The binder, a nanobody, covers a face of β-strands and adjoining loops on the gliding motility-associated C-terminal domain-containing protein of Hymenobacter busanensis. Hydrophobic side chains share this surface with several lysines and arginines.

Target sequence: MPNVITPNGDGRNDRFAPHGLVGTGWNLVVLNRWGKQVYRCDDYRNDWGAEASAGVYYFMLRNTRLGAKYKGTVEVIR

Starting nanobody: QVQLQESGGGLVQAGGSLRLSCAASGSISDDDLVGWYRQAPGKQREFVAISILGIPLYAGSVKGRFTISRDNAKNTVYLQMNSLEPEDTAVYYCNVNKNGVSYWGQGTQVTVSA

Predicted starting complex, target first:
Amino acid sequence: MPNVITPNGDGRNDRFAPHGLVGTGWNLVVLNRWGKQVYRCDDYRNDWGAEASAGVYYFMLRNTRLGAKYKGTVEVIR
Amino acid sequence: QVQLQESGGGLVQAGGSLRLSCAASGSISDDDLVGWYRQAPGKQREFVAISILGIPLYAGSVKGRFTISRDNAKNTVYLQMNSLEPEDTAVYYCNVNKNGVSYWGQGTQVTVSA
């Protein structure tokens, strides 16, 4: 899982983009460091992160079909 | 609209346990963010334990001591608090976020004496 993104507009590492999730039915929820939900997507397509403020975020991923769940942190560095 | 009612707070000695309950007036699903937050005097409200997508998340200060759970049949969220410390003294608030709308209870006081 990626643990750092650098959304500076250069097209490189600008988004939270774990390998192999696109088109496979993964739900993503992102919380800020205070526990507030800042993003949700029922079928994540690697499109969160570009506008996110610098800081540490919690992510939660679930795929009900596969019975898989992950959680972790990602740091946004601008 | 969801109404939330907390219960189970009180005065307890350090090392003790309490179980908080939050009864919701409507159904809660795994897609809803549910959680417990606390606010000590003179401090900002901070998250304690959150559950969404069936995945719990805990603040570092309570990890291993507190457990969030829910009973979907009763529309109730719980916080089991073990090994309480005086620093856990605060008003504890239940929160449910449904479809981007946040609902809060009135809070329940937890006081941990040394």
């Amino acid at each position: 899982m990626p643990n750092v993104i650098t959304p500076n507009g250069d097209g490189r590492n600008d988004r939270f983009a774990p390998h192999g999730l696109v088109g496979t039915g993964w739900n993503l929820v992102v919380l800020n460091r205070w526990g507030k939900q800042v993003y949700r997507c029922d079928d994540y397509r690697n499109d969160w992160g570009a506008e996110a403020s610098a800081g540490v975020y919690y992510f939660m991923l679930r795929n009900t079909r596969l019975g898989a769940k992950y959680k972790g942190t990602v740091e946004v560095i601008r | 609209q969801v109404q939330l009612q907390e219960s189970g707070g009180g005065l307890v000695q350090a090392g003790g346990s309490l179980r908080l309950s939050c009864a919701a007036s409507g159904s809660i699903s795994d897609d809803d963010l549910v959680g417990w937050y606390r606010q000590a005097p003179g401090k900002q409200r901070e998250f304690v334990a959150i559950s969404i997508l069936g995945i719990p998340l805990y603040a570092g200060s309570v990890k291993g001591r507190f457990t969030i759970s829910r009973d979907n049949a009763k529309n109730t969220v719980y916080l089991q608090m073990n090994s309480l410390e005086p620093e856990d003294t605060a008003v504890y608030y239940c929160n449910v976020n449904k479809n981007g709308v946040s609902y809060w209870g009135q809070g329940t006081q937890v006081t941990v004496s040394a």

Nothing here is tested at the bench: all structures and effects on binding are a model's predictions. Numbering is sequential along each chain and follows no antibody scheme.

At the start, the binder's CDR2 lies across target Val29, Leu31, Tyr58 and Met60, while Asp30 and Asp31 of CDR1 form salt bridges with target Arg62. Each variant is made from, and compared with, the parent sequence, meaning the best design so far.

## Variant 1: I52V/N99R

I52V/N99R is predicted to improve binding, and both substitutions are kept. In CDR2, the smaller Val52 still rests on target Val29 and Met60. Neighbouring Leu53 gains contact with target Asn27 but loses a backbone hydrogen bond to target Arg62. Position 99 in CDR3 has no stable partner before or after, so the contacts leave the gain unexplained.

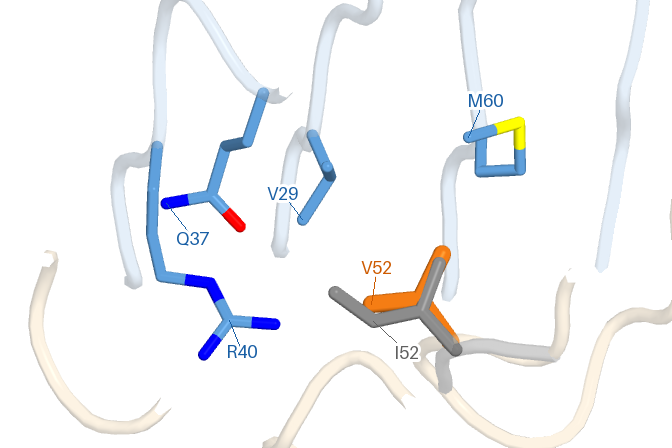
I52V beside target Val29 and Met60, with the old side chain gray, the new one orange and target residues blue. Here and below, any dashes link polar atoms that lie close in one sampled model; some don't hold up in repeat predictions, and the text doesn't count them.

## Variant 2: L33R/L57H

L33R/L57H is a far poorer predicted binder. In the parent, Leu33 of CDR1 grazes target Leu31, Gly35 and Gln37, and Leu57 of CDR2 lies against target Tyr58. The model cannot place the variant reliably, and either polar replacement could be responsible.

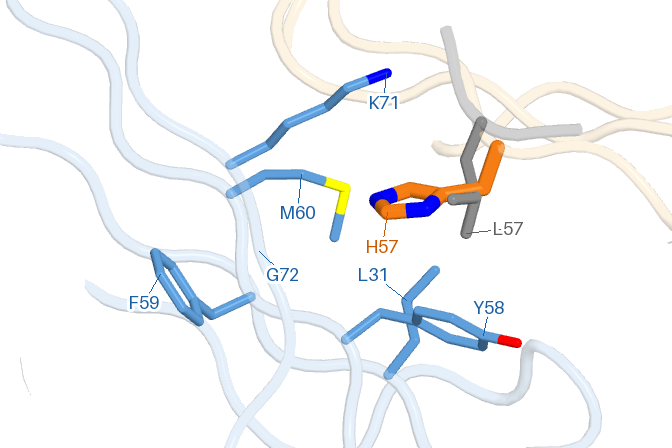
L57H with target Tyr58, Met60 and Lys71.

## Variant 3: L33N/N97D

With L33N/N97D, predicted binding is improved, giving a new parent sequence. Asn33 replaces leucine's glancing contacts with hydrogen bonds to target Gln37 and Arg40, and CDR2 adds packing against target Leu31 and Leu61. Asp97 in CDR3 only brushes target Gln37, as asparagine did. The new hydrogen bonds are a plausible cause, though neither substitution is tested alone.

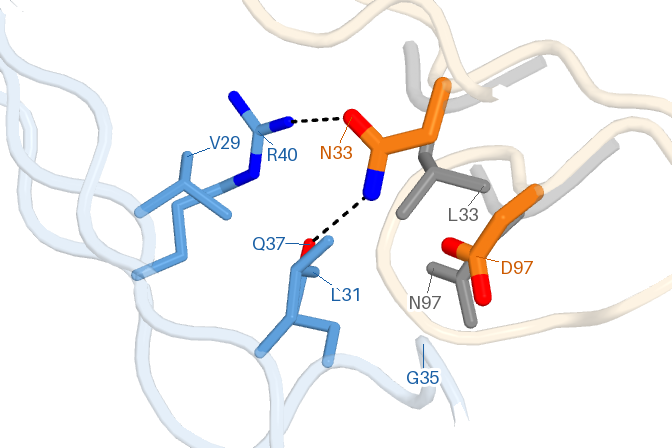
L33N/N97D with target Gly35, Gln37 and Arg40.

## Variant 4: N33S/I50V

N33S/I50V is expected to hurt. Ser33 still bonds to target Gln37 but not Arg40, while Val50 in CDR2 holds target Leu31 and lets go of Gly35. The CDR1 salt bridges rearrange, and framework Phe47 leaves target Tyr58. Both shorter side chains may lack the necessary reach.

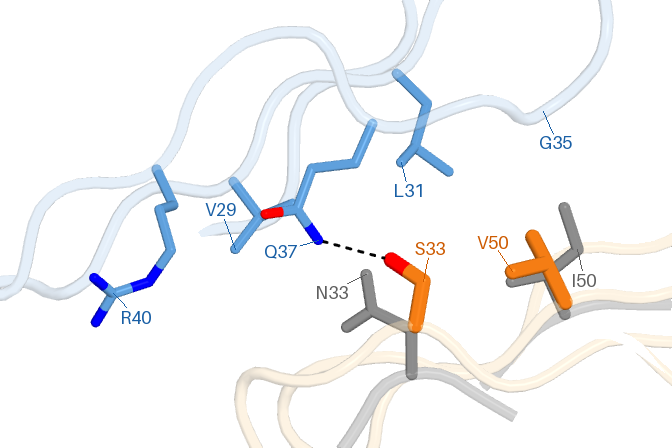
N33S/I50V with target Leu31, Gly35, Gln37 and Arg40.

## Variant 5: L53V/G54R

L53V/G54R is much less likely to bind, by the model. Leu53 spans target Asn27, Val29, Met60, Leu61 and Arg62, whereas valine retains only Arg62. Arg54 loses glycine's backbone hydrogen bond to target Lys69 and brings a positive charge near that lysine. Either change could be costly.

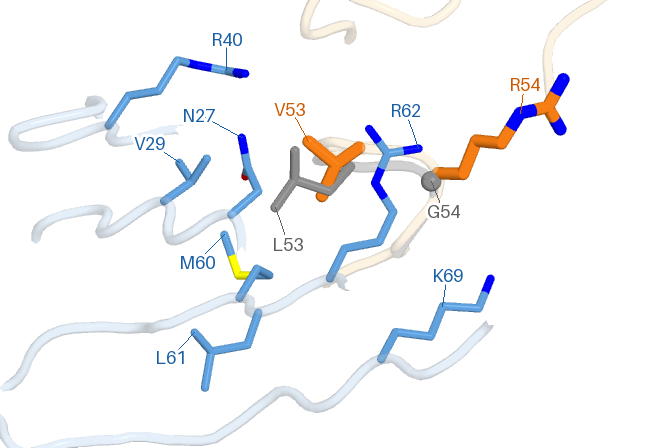
L53V/G54R with target Val29, Met60, Arg62 and Lys69.

## Variant 6: N33D/L53E

Predicted binding is sharply reduced by N33D/L53E, and no dependable pose emerges. Acids might seem suited to a surface bearing arginines. However, Asp33 lacks asparagine's side-chain hydrogen-bond donor, and Glu53 would put a charge against hydrophobic target Val29 and Met60.

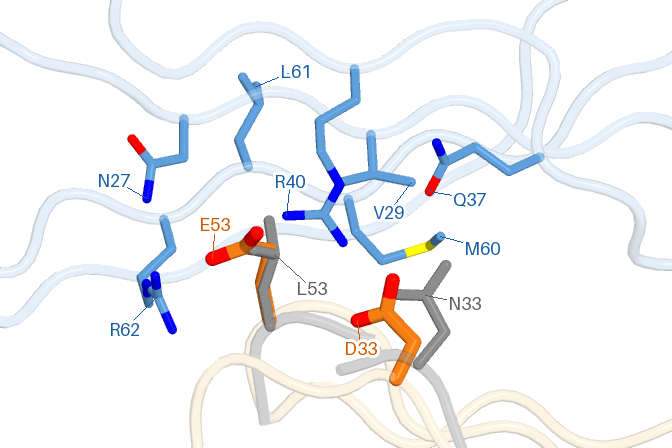
N33D/L53E laid onto the earlier design's pose, with target Val29, Gln37, Arg40 and Met60.

## Variant 7: L57W/D97H

L57W/D97H is predicted to impair binding greatly. Trp57 extends beyond target Tyr58 to Met60, Lys71 and Gly72, while His97, like the aspartate, hardly meets target Gln37. More contact evidently need not mean a better fit; the added bulk or the lost charge may be at fault.

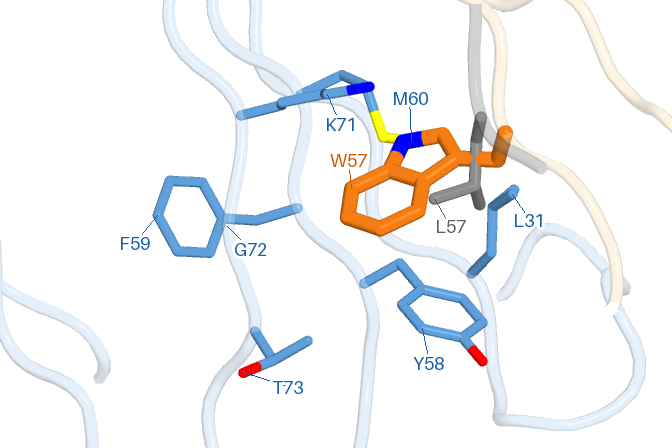
L57W with target Tyr58, Met60, Lys71 and Gly72.

## Variant 8: N33L/I55V

N33L/I55V makes a much poorer predicted binder. Restoring Leu33 removes the hydrogen bonds to target Gln37 and Arg40, and the CDR2 packing gained in variant 3 disappears. Val55 keeps isoleucine's contacts with target Met60, Lys69 and Lys71. This points toward position 33 without clearing the valine.

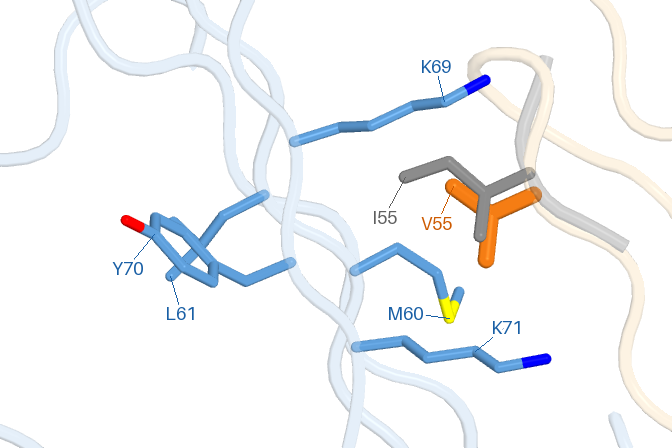
I55V with target Met60, Lys69 and Lys71.

## Variant 9: I55L/L57F

I55L/L57F is expected to hurt badly. Leu55 has the same partners as isoleucine, and Phe57 adds target Met60 and Lys71 to Tyr58. No lost contact accounts for the result, which may instead reflect side-chain shape.

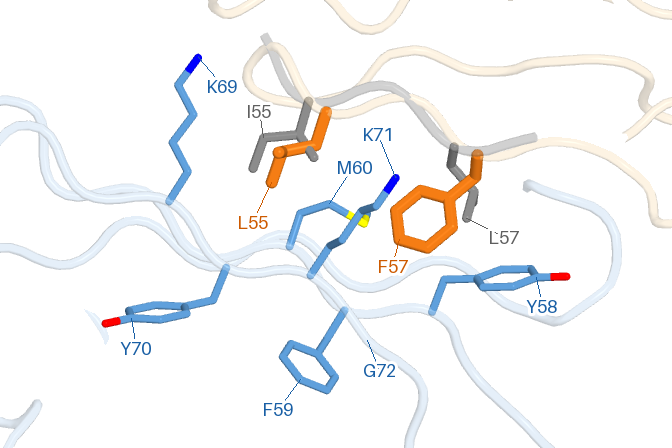
I55L/L57F with target Tyr58, Met60, Lys69 and Lys71.

## Variant 10: L57Y

L57Y alone greatly reduces predicted binding, although tyrosine sits against target Tyr58 just as leucine does. The histidine, tryptophan and phenylalanine variants each carry a second substitution, so this is the clearest sign that binder position 57 tolerates rings poorly.

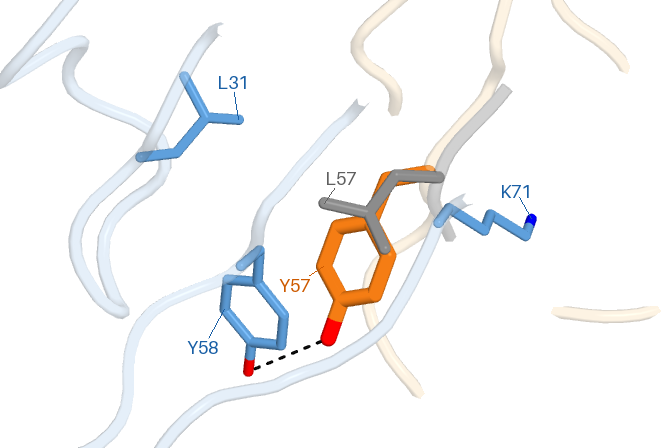
L57Y with target Leu31, Tyr58 and Lys71.

## Variant 11: D31Y

D31Y is predicted to improve binding and joins the parent sequence. Tyr31 gives up the salt bridge to target Arg62 but keeps the backbone hydrogen bond to target Arg40 and adds one to Gln37. Its side chain lies against target Asn27, Val29, Arg40 and Asp42, hydrogen bonding to Asn27 and Asp42. A ring tipped with a hydroxyl seems well suited to this partly polar patch.

Meanwhile, binder Asp30 takes over pairing with target Arg62, and binder Asn33 trades target Arg40 for the Gly35 backbone. Framework Tyr37 loses its bond to that glycine, and binder Val52 leaves target Leu31.

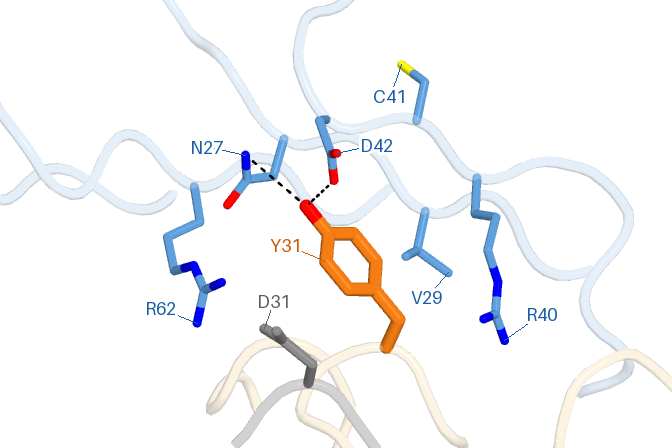
D31Y with target Asn27, Val29, Arg40, Asp42 and Arg62.

## Variant 12: L53V/R99T

By the model, L53V/R99T is far less likely to bind, and its pose is uncertain. Thr99 removes a positive charge near target Arg40, which ought to ease repulsion, but Val53 shortens a broadly packed side chain. Both variants containing L53V fare badly, making it the likelier culprit, though neither isolates it.

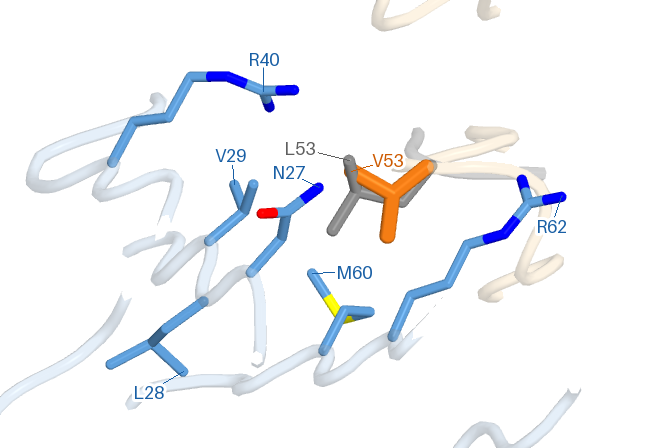
L53V with target Asn27, Val29, Met60 and Arg62.

## Variant 13: V52A

V52A is a poorer predicted binder. Alanine still touches target Val29 but no longer Met60, and CDR1 loses some packing too. A lone methyl group is probably too small to bridge the two hydrophobic residues.

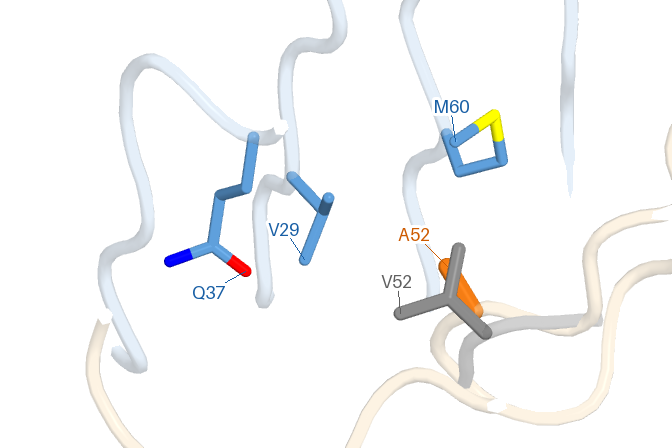
V52A with target Val29, Gln37 and Met60.

## Variant 14: D97S

D97S is predicted to impair binding severely. In the current parent, Asp97 forms a salt bridge with target Lys36, whereas serine finds no lasting partner. The framework gains contacts with target Trp34 and Gly35, but CDR1 loses its salt bridge to target Arg62 and hydrogen bond to Asn27. The aspartate may therefore help seat the whole binder.

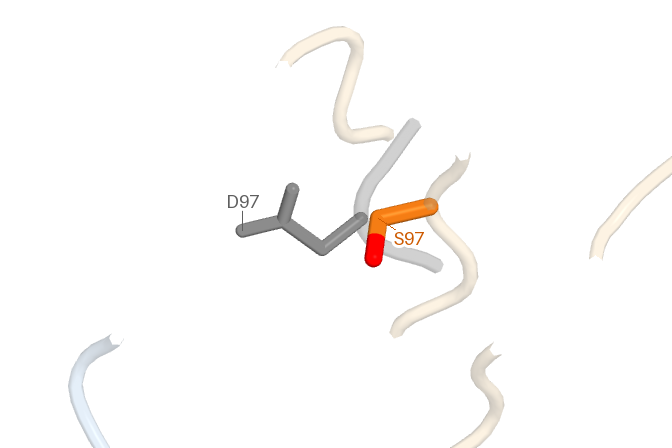
D97S with the old binder laid onto the new pose and no target residue near enough to draw.

## Variant 15: P56Y

Predicted binding is essentially unchanged by P56Y, so the parent keeps proline. Either residue hydrogen bonds to target Lys71 through the backbone, which may explain the tolerance at this CDR2 position. The variant also loses binder Tyr31's packing against target Val29 and the salt bridge to target Lys36, so that bridge alone may not explain variant 14.

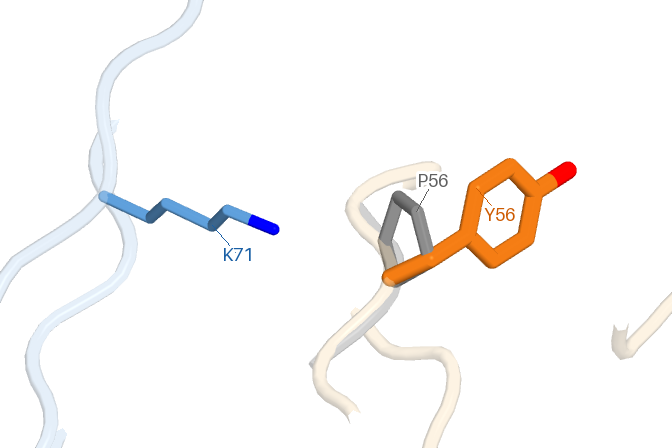
P56Y with target Lys71.

## Variant 16: V52L

V52L is expected to hurt greatly. Valine fits against target Val29 and Met60, but with leucine the model settles on no convincing pose. Since the starting isoleucine does fit there, the trouble is probably leucine's branching more than its volume.

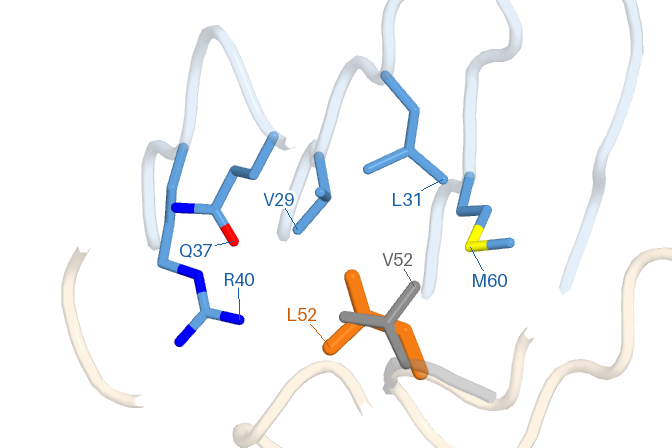
V52L with target Val29, Leu31 and Met60.

## Variant 17: L53M

L53M reduces predicted binding. Methionine keeps all of leucine's partners and adds target Leu61, yet binder Tyr31 and Asn33 lose packing against target Val29 and Gln37, respectively. The longer side chain may disturb how CDR1 sits.

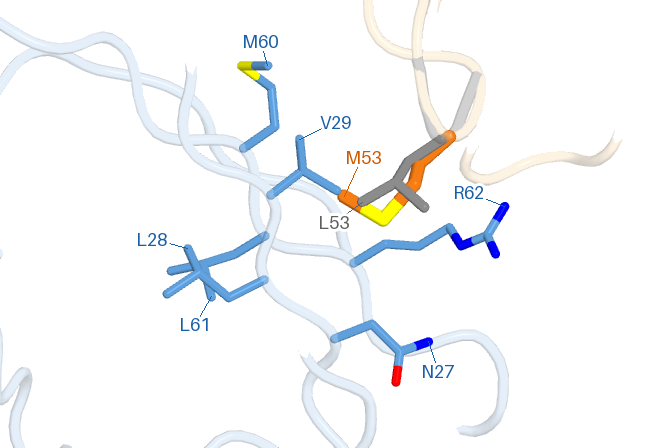
L53M with target Val29, Met60, Leu61 and Arg62.

## The resulting design

The best design is variant 11, which carries D31Y/L33N/I52V/N97D/N99R. It is a far better predicted binder than the starting nanobody, with an interface modelled at moderate confidence.

Final sequence: QVQLQESGGGLVQAGGSLRLSCAASGSISDYDNVGWYRQAPGKQREFVAISVLGIPLYAGSVKGRFTISRDNAKNTVYLQMNSLEPEDTAVYYCNVDKRGVSYWGQGTQVTVSA

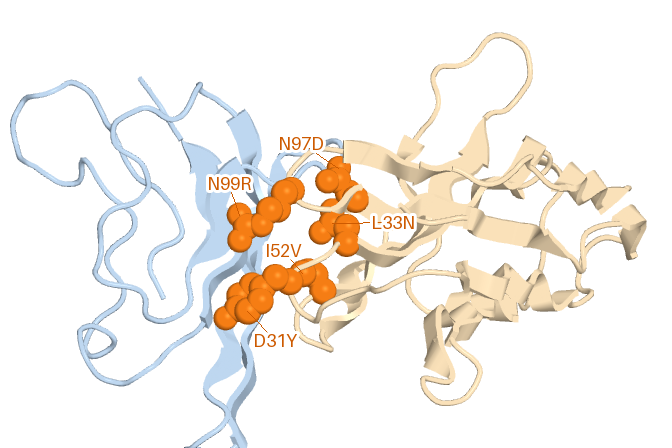
The final complex, with the target pale blue, the binder pale orange and side chains that differ from the start as orange spheres.

## What this target wants

Over target Val29, Leu31, Tyr58 and Met60, the predictions favor closely fitted aliphatic side chains in CDR2: Ile50, Val52, Leu53, Ile55 and Leu57. Binder Gly54 and Pro56 add backbone hydrogen bonds to target Lys69 and Lys71, and position 56 also accepts tyrosine.

Around that core, they favor polar partners. Binder Tyr31 both packs and hydrogen bonds at target Asn27 and Asp42, and binder Asn33 bonds to target Gly35 and Gln37. The binder's Asp30, Asp32 and Asp97 pair with target Arg62, Arg40 and Lys36, respectively.

Single substitutions argue against alanine or leucine at binder position 52, methionine at 53, tyrosine at 57 and serine at 97. With less certainty, paired substitutions argue against replacing Asn33, Ile50, Gly54 or Ile55, shortening or charging Leu53, and placing other rings at 57.